How does a binder grip a patch of greasy helical side chains that is bordered by loops with exposed backbone and by polar, charged residues? It must cover the nonpolar surface without leaving hydrogen-bonding groups buried and unpaired. Here the patch belongs to a MerR family transcriptional regulator from Roseateles, and the binder is a nanobody. Every structure and every verdict on binding below comes from computation, not experiment.

The target sequence is: MSEAGLLIGELARRTGASVKALRLYESLGLIPAPRRRGSYRVYEPAHEEAVRFIRQAQAVGFRLQELQRLFFDHGPRPELGALLNAVRLKRQTLARERERLAHQDRLLLDCEAMLLSGRLEPLCEEFEREA

The starting nanobody is: EVQLVESGGGLVQPGGSLRLSCAASGFRFDLRPAAWFRQAPGKEREFVAESKGVDRINYGASVVGRFTMSRDDSKNTVYLQMNSLRAEDTAVYYCAARFNYIFGERETYWGQGTLVTVSS

Co-folded model of the target and the binder:
Amino acid sequence: MSEAGLLIGELARRTGASVKALRLYESLGLIPAPRRRGSYRVYEPAHEEAVRFIRQAQAVGFRLQELQRLFFDHGPRPELGALLNAVRLKRQTLARERERLAHQDRLLLDCEAMLLSGRLEPLCEEFEREA
Amino acid sequence: EVQLVESGGGLVQPGGSLRLSCAASGFRFDLRPAAWFRQAPGKEREFVAESKGVDRINYGASVVGRFTMSRDDSKNTVYLQMNSLRAEDTAVYYCAARFNYIFGERETYWGQGTLVTVSS
Repeated sequence: MSEAGLLIGELARRTGASVKALRLYESLGLIPAPRRRGSYRVYEPAHEEAVRFIRQAQAVGFRLQELQRLFFDHGPRPELGALLNAVRLKRQTLARERERLAHQDRLLLDCEAMLLSGRLEPLCEEFEREA
Repeated sequence: EVQLVESGGGLVQPGGSLRLSCAASGFRFDLRPAAWFRQAPGKEREFVAESKGVDRINYGASVVGRFTMSRDDSKNTVYLQMNSLRAEDTAVYYCAARFNYIFGERETYWGQGTLVTVSS
């Protein structure tokens, strides 16, 4: 346990979070306000652990609002079942988005083929119908 | 510095209505759980209403159907609309905010309270 703690710049470097992101996490209630030493914010190892978790969750598609709901509903250390459920729901969401993106890509492939052939009419109709 | 300041209490006749406000400073309510509790003289604090985020509101059995909790993010304020007031609703009403930090401690911050007196 470090008695000295971390300044905001070192926390940002260790976690990959911007200073703006760190302040946003605090304002959203995901991490506590740091203590002060004079005019400086001083962060603890628990801040670093939480910020790393937030960064990892965002990297796999969790929005901050989803993290707020998870922890606000289940406490600071949700049970494994709640965490597992959140992961499974995110995977389902990603699977649906993957299917949607694959469909969009197929439509663009058709559009590309029509453009290469010098035809435009079906391209416009397909986009309007699918939009 | 986290502060919660309740207002809107007062004297009202049975059957009347009051609207309580709780303004926060030092933090944003946004999606944070907020609650109303009340304490009549000589009794334990009683749960009145809780808002978990913007769309999940729970009420104590003694007030369901009569009280409505709401939030106004632009004013960083939560409200308690109290209708069909009864003598047994007489109490000091407290606003609370629950802080569940990721991998941290659970903390509850309380306002100073606002007195509601229902008497004929």

Numbering runs sequentially along each chain, not by an antibody scheme. At the start, binder I102 in CDR3 sits among target L30, A50, F53, I54 and F71, with Y101 and F103 in contact on either side. From CDR1, binder L31 meets target Q65 and Q68, and binder P33 meets target F72. Each round alters the reference, the best design so far, which is initially this one.

Does R28A+I102M disrupt the nanobody's association with the target? Yes, predicted association is severely disrupted, and the variant cannot be placed reliably. Binder R28 only grazes target S27, whereas I102 occupies the nonpolar pocket and shares a backbone hydrogen bond with target L30. The longer, more flexible methionine is the likelier culprit, though it is not tested alone.

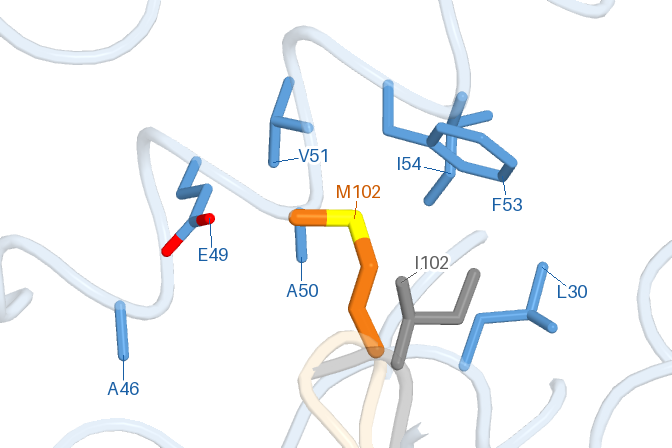
I102M is laid onto the earlier pose near target L30, A50, F53 and I54, with the old side chain gray, the new one orange and the target blue. Only one of the repeated predictions is pictured each time, with dashes for its possible hydrogen bonds; only those that persist from model to model count as bonds in the text.

Briefly: L31Y+P33T+G53M and binding? No real effect is predicted. Binder Y31 adds a hydrogen bond to target Q65 and reaches R69 and F72. Binder M53, in CDR2, settles against target F72 as T33 draws away. However, binder R56 loses its salt bridge to target D73, and binder N100 its hydrogen bond to the target F72 backbone. Gains and losses may cancel, and the reference stands.

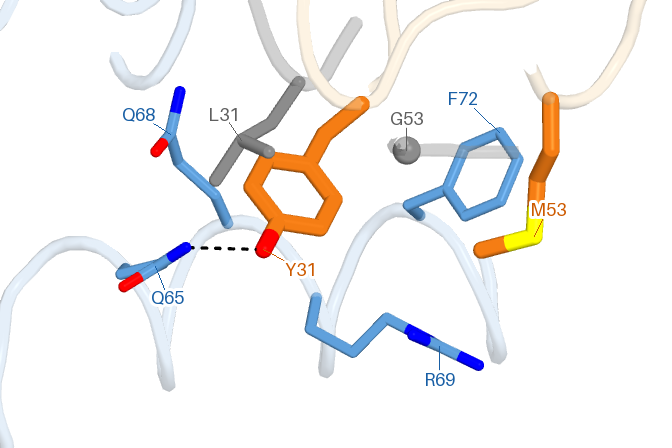
L31Y and G53M are shown with target Q65, Q68, R69 and F72.

So if I introduce P33T+G104T, does binding go down? Yes, it is predicted to drop, with no dependable pose. Binder G104 lies lightly against target P76 and R77. Since P33T is tolerated in the previous combination, suspicion falls on threonine crowding a turn that may need glycine.

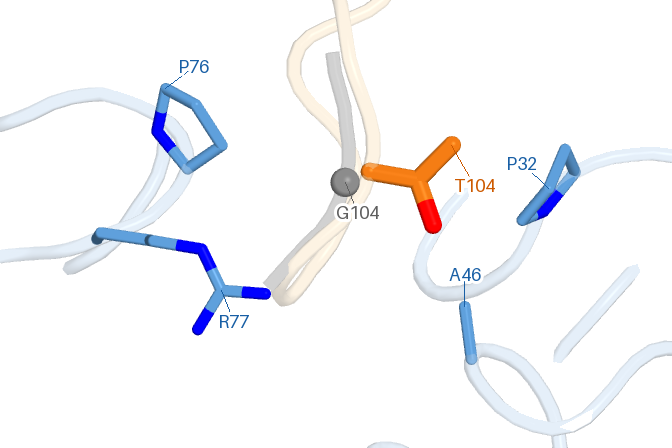
G104T is shown near target P32, P76 and R77.

Does R28T+L31Y+I102V+F103L do anything to binding at all? Yes, it strengthens predicted binding, and this becomes the reference. Binder V102 keeps all of isoleucine's partners. Binder L103 gives up target F71 but retains E49, F53 and the backbone bonds to P76 and R77. Binder Y31 rests on target Q65 and F72, while T28 brushes S27 and L28. The salt bridge disappears, and binder N100 now bonds to the backbone of target F71 instead of F72. Smaller side chains may seat CDR3 better, but no single substitution can claim the gain.

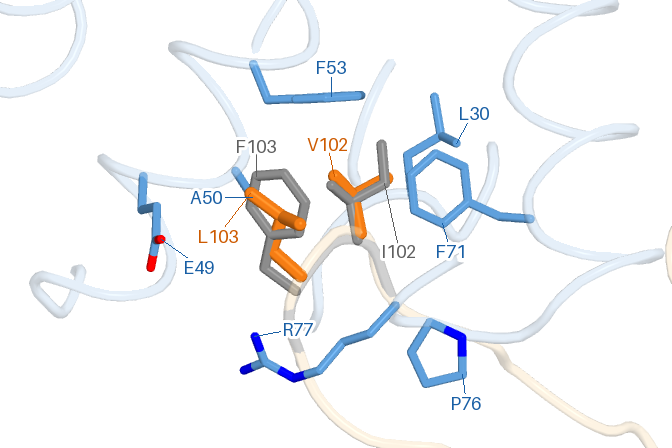
I102V and F103L are shown with target L30, E49, A50, F53 and F71.

Does Y31F+F99L disrupt association? Yes, drastically in the model, which finds no convincing arrangement. Binder position 31 loses its hydroxyl beside target Q65, and position 99 loses the ring covering target G29. Glycine leaves a flat surface that plausibly suits a ring better than leucine.

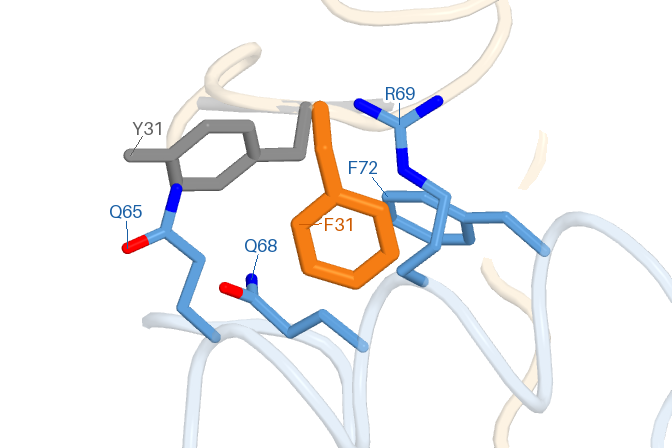
Y31F is overlaid on the earlier pose beside target Q65, Q68, R69 and F72.

Briefly: N100T+Y101R and binding? Predicted binding is badly impaired, and the pose becomes uncertain. Threonine may be too short to copy binder N100's bond to target F71. Arginine brings charge to where the tyrosine ring lies on target G29, I31 and P32, a largely nonpolar surface.

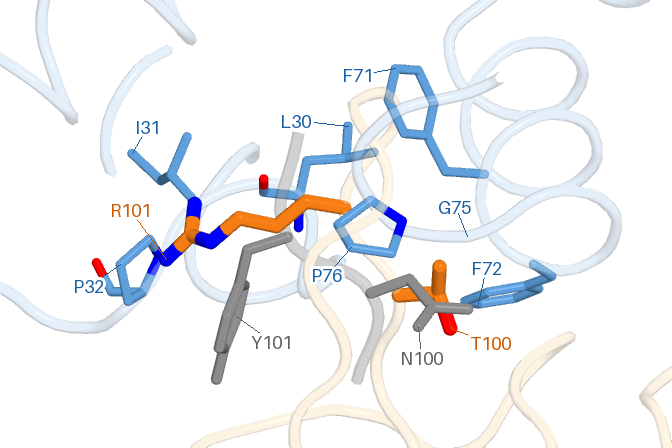
N100T and Y101R are overlaid on the earlier pose near target I31, P32, F71 and P76.

If I introduce P33T+Y101F, does binding go down? No, it is predicted to rise, and both substitutions enter the reference. Binder F101 covers the same target G29, I31 and P32, suggesting that the hydroxyl is dispensable. Binder T33 hardly reaches target F72, but Y31 picks up target Q68 and R69. Either substitution could be responsible.

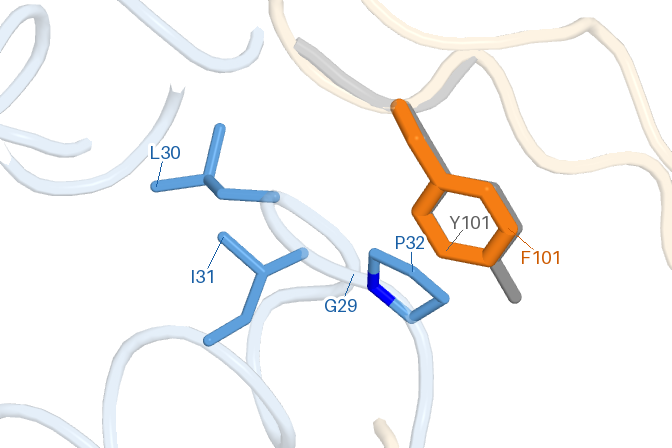
Y101F is shown against target G29, I31 and P32.

Does F27V+Y31L+F99L+G104L do anything to binding? Yes, it greatly weakens modelled binding, leaving no credible complex. Binder F27 has only slight contact with target S27, but the rings at 31 and 99 cover target F72 and G29. Binder G104, whose backbone now bonds to target R77, also gains bulk. The damage cannot be apportioned.

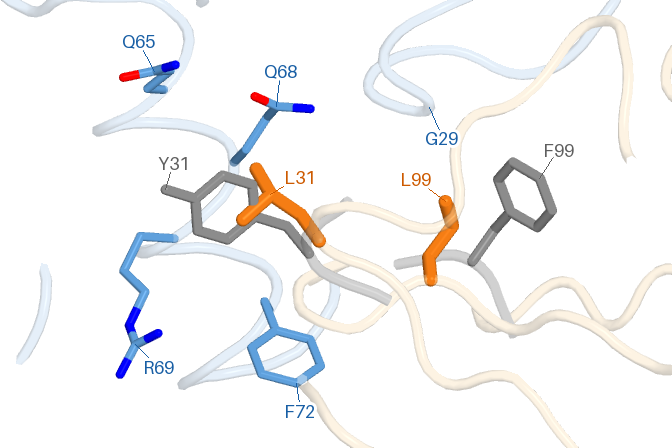
Y31L and F99L are overlaid on the earlier pose near target G29, Q68, R69 and F72.

Does F101I+G104Y+Y109F disrupt association? Yes, the predicted loss is large, and docking is unresolved. Binder Y109 merely skims target A33. More probably, isoleucine fails to replace the flat ring on target I31 and P32, or tyrosine crowds the turn beside target R77.

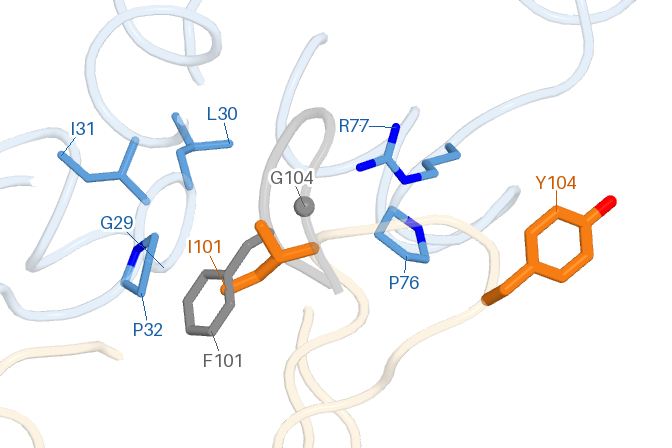
F101I and G104Y are overlaid on the earlier pose near target I31, P32, P76 and R77.

Briefly: F27D+Y31F+L103Q and binding? It is expected to suffer heavily, and no pose is trustworthy. Glutamine puts a polar amide where binder L103 leans on target F53, which could carry a desolvation cost. The new charge at binder position 27 and the missing hydroxyl at 31 may contribute.

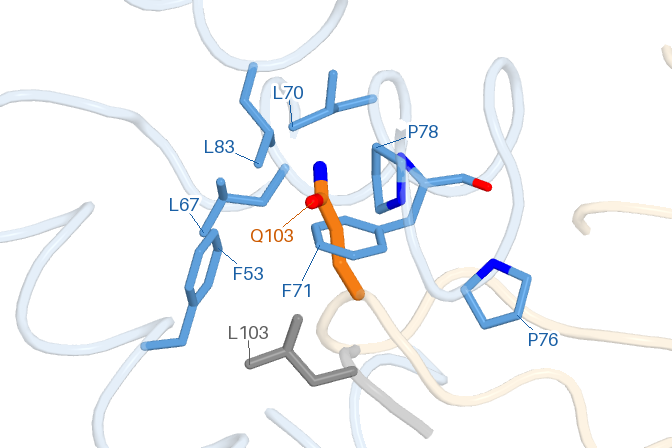
L103Q is overlaid on the earlier pose near target F53, F71 and P76.

So with F27D+L103F+R106Q+Y109W, does binding go down? Yes, the prediction falls steeply, without a settled pose. Binder R106, which lies on target P76, is shortened, and the peripheral positions 27 and 109 change. Phenylalanine at 103 is accommodated in the starting design, so its return is not a sufficient explanation.

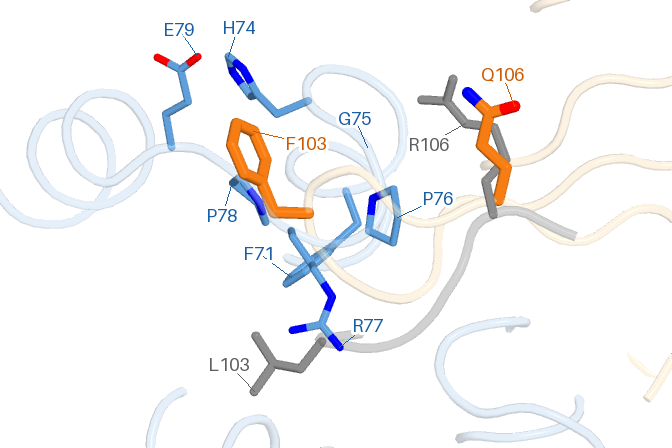
L103F and R106Q are overlaid on the earlier pose near target F71, P76 and R77.

Does F27T+T33L+G104S do anything to binding? Yes, computed binding is much weaker and its geometry unclear. Binder F27 and T33 are only marginal contacts, though they may shape CDR1. Even serine might distort the glycine turn that bonds to target R77.

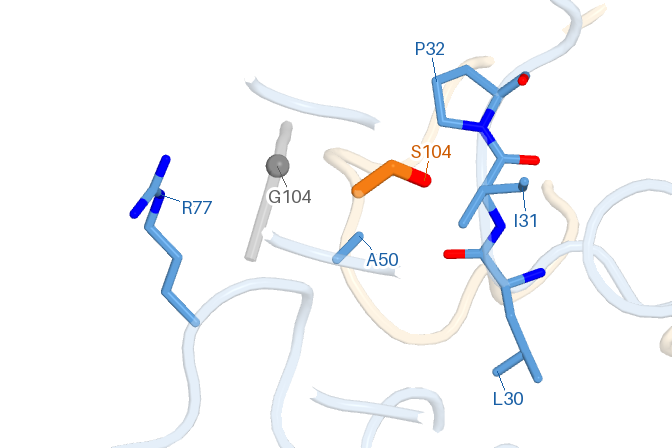
G104S is overlaid on the earlier pose near target P32 and R77.

Does Y31K+N100S+F101L+R106E disrupt association? Yes, it is predicted to be deeply disrupted, with no reliable placement. The binder gives up its rings against target F72 and P32, and the amide bonded to target F71. Lysine also brings like charge toward target R69, and the charge beside target P76 is reversed. Any of these could hurt.

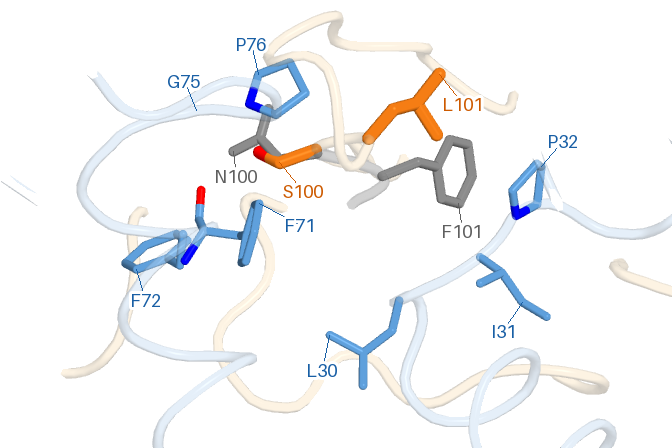
N100S and F101L are overlaid on the earlier pose near target I31, P32, F71 and P76.

Briefly: T28P+F101H+L103F and binding? It is sharply impaired in the prediction, although a pose survives. Proline has no backbone NH, and binder position 28 loses the backbone bond that T28 now makes with target S27. Binder H101 bonds to the target G29 backbone and stays on I31 and P32, while F103 regains target F71. Binder G104, however, loses its bond to target R77. The new contacts evidently do not compensate.

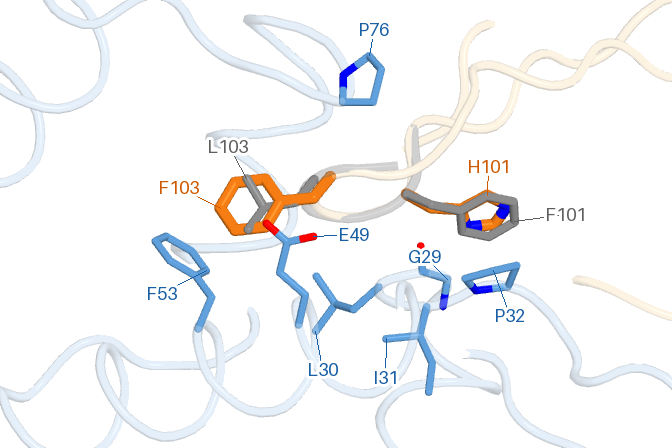
F101H and L103F are shown with target G29, I31, P32, E49 and F53.

If I introduce A34F+G53M+N58K, does binding go down? No, predicted binding climbs substantially, making this the reference. Binder M53 lies against target F72, where glycine made no steady contact, and binder K52 joins it. Methionine and the lysine stem both suit an aromatic face. Binder F34 and K58 make no lasting contact but might support the loops. Since G53M also appears in a neutral round, it cannot be credited alone.

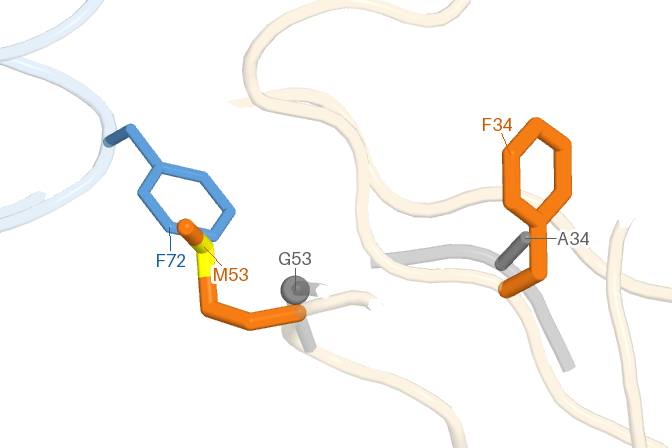
G53M and A34F are shown with target F72.

Does Y31F+N100L do anything to binding? Yes, it markedly weakens predicted binding and leaves the pose in doubt. Leucine cannot make binder N100's side-chain hydrogen bond to the target F71 backbone. Phenylalanine keeps a ring at binder position 31 but lacks a hydroxyl that may suit the polar surroundings of target Q68 and R69.

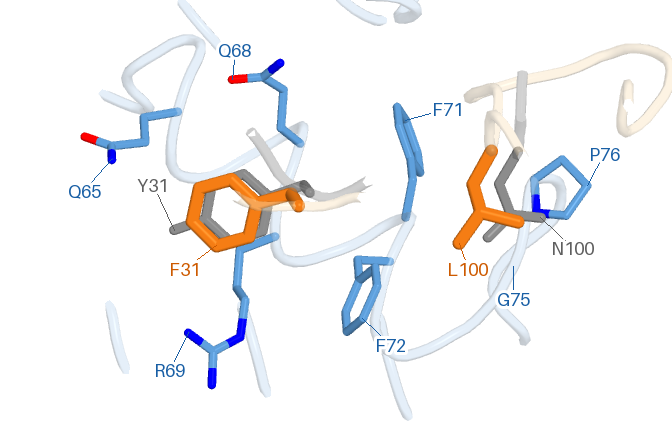
N100L and Y31F are shown near target Q68, R69, F71, F72 and P76.

Does V102L+G104T disrupt association? Yes, modelled association suffers greatly, and no clear pose emerges. Leucine, like methionine, lacks the beta branch of valine and isoleucine, so it may fit poorly between target L30 and F53. Replacing binder G104 is an equally plausible cause.

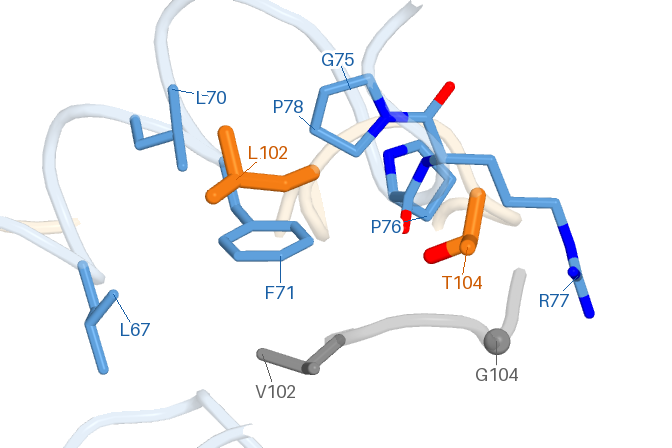
V102L and G104T are overlaid on the earlier pose near target F71, P76 and R77.

Briefly: F99Y+Y109L and binding? The predicted impairment is severe, with no secure placement. Binder position 99 gains a hydroxyl near target G29, and position 109 loses a ring that just reaches target P32. Such modest contacts do not explain so large a loss.

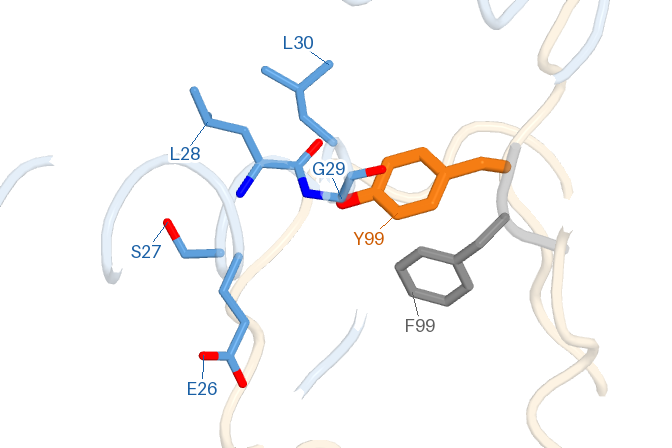
F99Y is overlaid on the earlier pose near target S27, L28 and G29.

The best design overall therefore carries R28T+L31Y+P33T+A34F+G53M+N58K+Y101F+I102V+F103L. Its predicted binding is far better than the start's, and its interface is modelled with confidence.

Its sequence is: EVQLVESGGGLVQPGGSLRLSCAASGFTFDYRTFAWFRQAPGKEREFVAESKMVDRIKYGASVVGRFTMSRDDSKNTVYLQMNSLRAEDTAVYYCAARFNFVLGERETYWGQGTLVTVSS

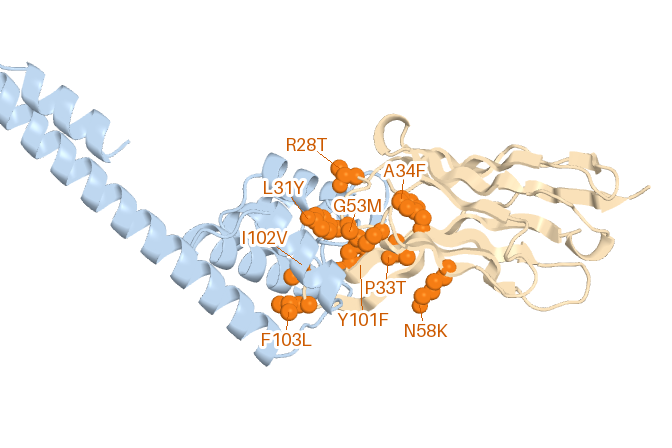
The final complex shows the target in pale blue, the binder in pale orange and the side chains that differ from the start as orange spheres.

What, then, does this target want? Because substitutions always come in groups, preferences at single positions remain inferences. The predictions favor a CDR3 with a compact, beta-branched side chain at 102, in the pocket of target L30, A50, F53, I54 and F71. They favor leucine at 103 against target F53, and phenylalanines at 99 and 101 over target G29, I31 and P32. Asparagine at 100 and glycine at 104 preserve hydrogen bonds to target F71 and R77, while binder R106 covers target P76.

Outside CDR3, the predictions favor binder Y31, K52 and M53 gathered around target F72, with binder T28 and R32 bonding to the backbone of target S27 and L28. They disfavor any side chain at binder position 104, methionine or leucine at 102, polar replacements at 103, and loss of the benzene ring at 101, the amide at 100 or the tyrosine at 31.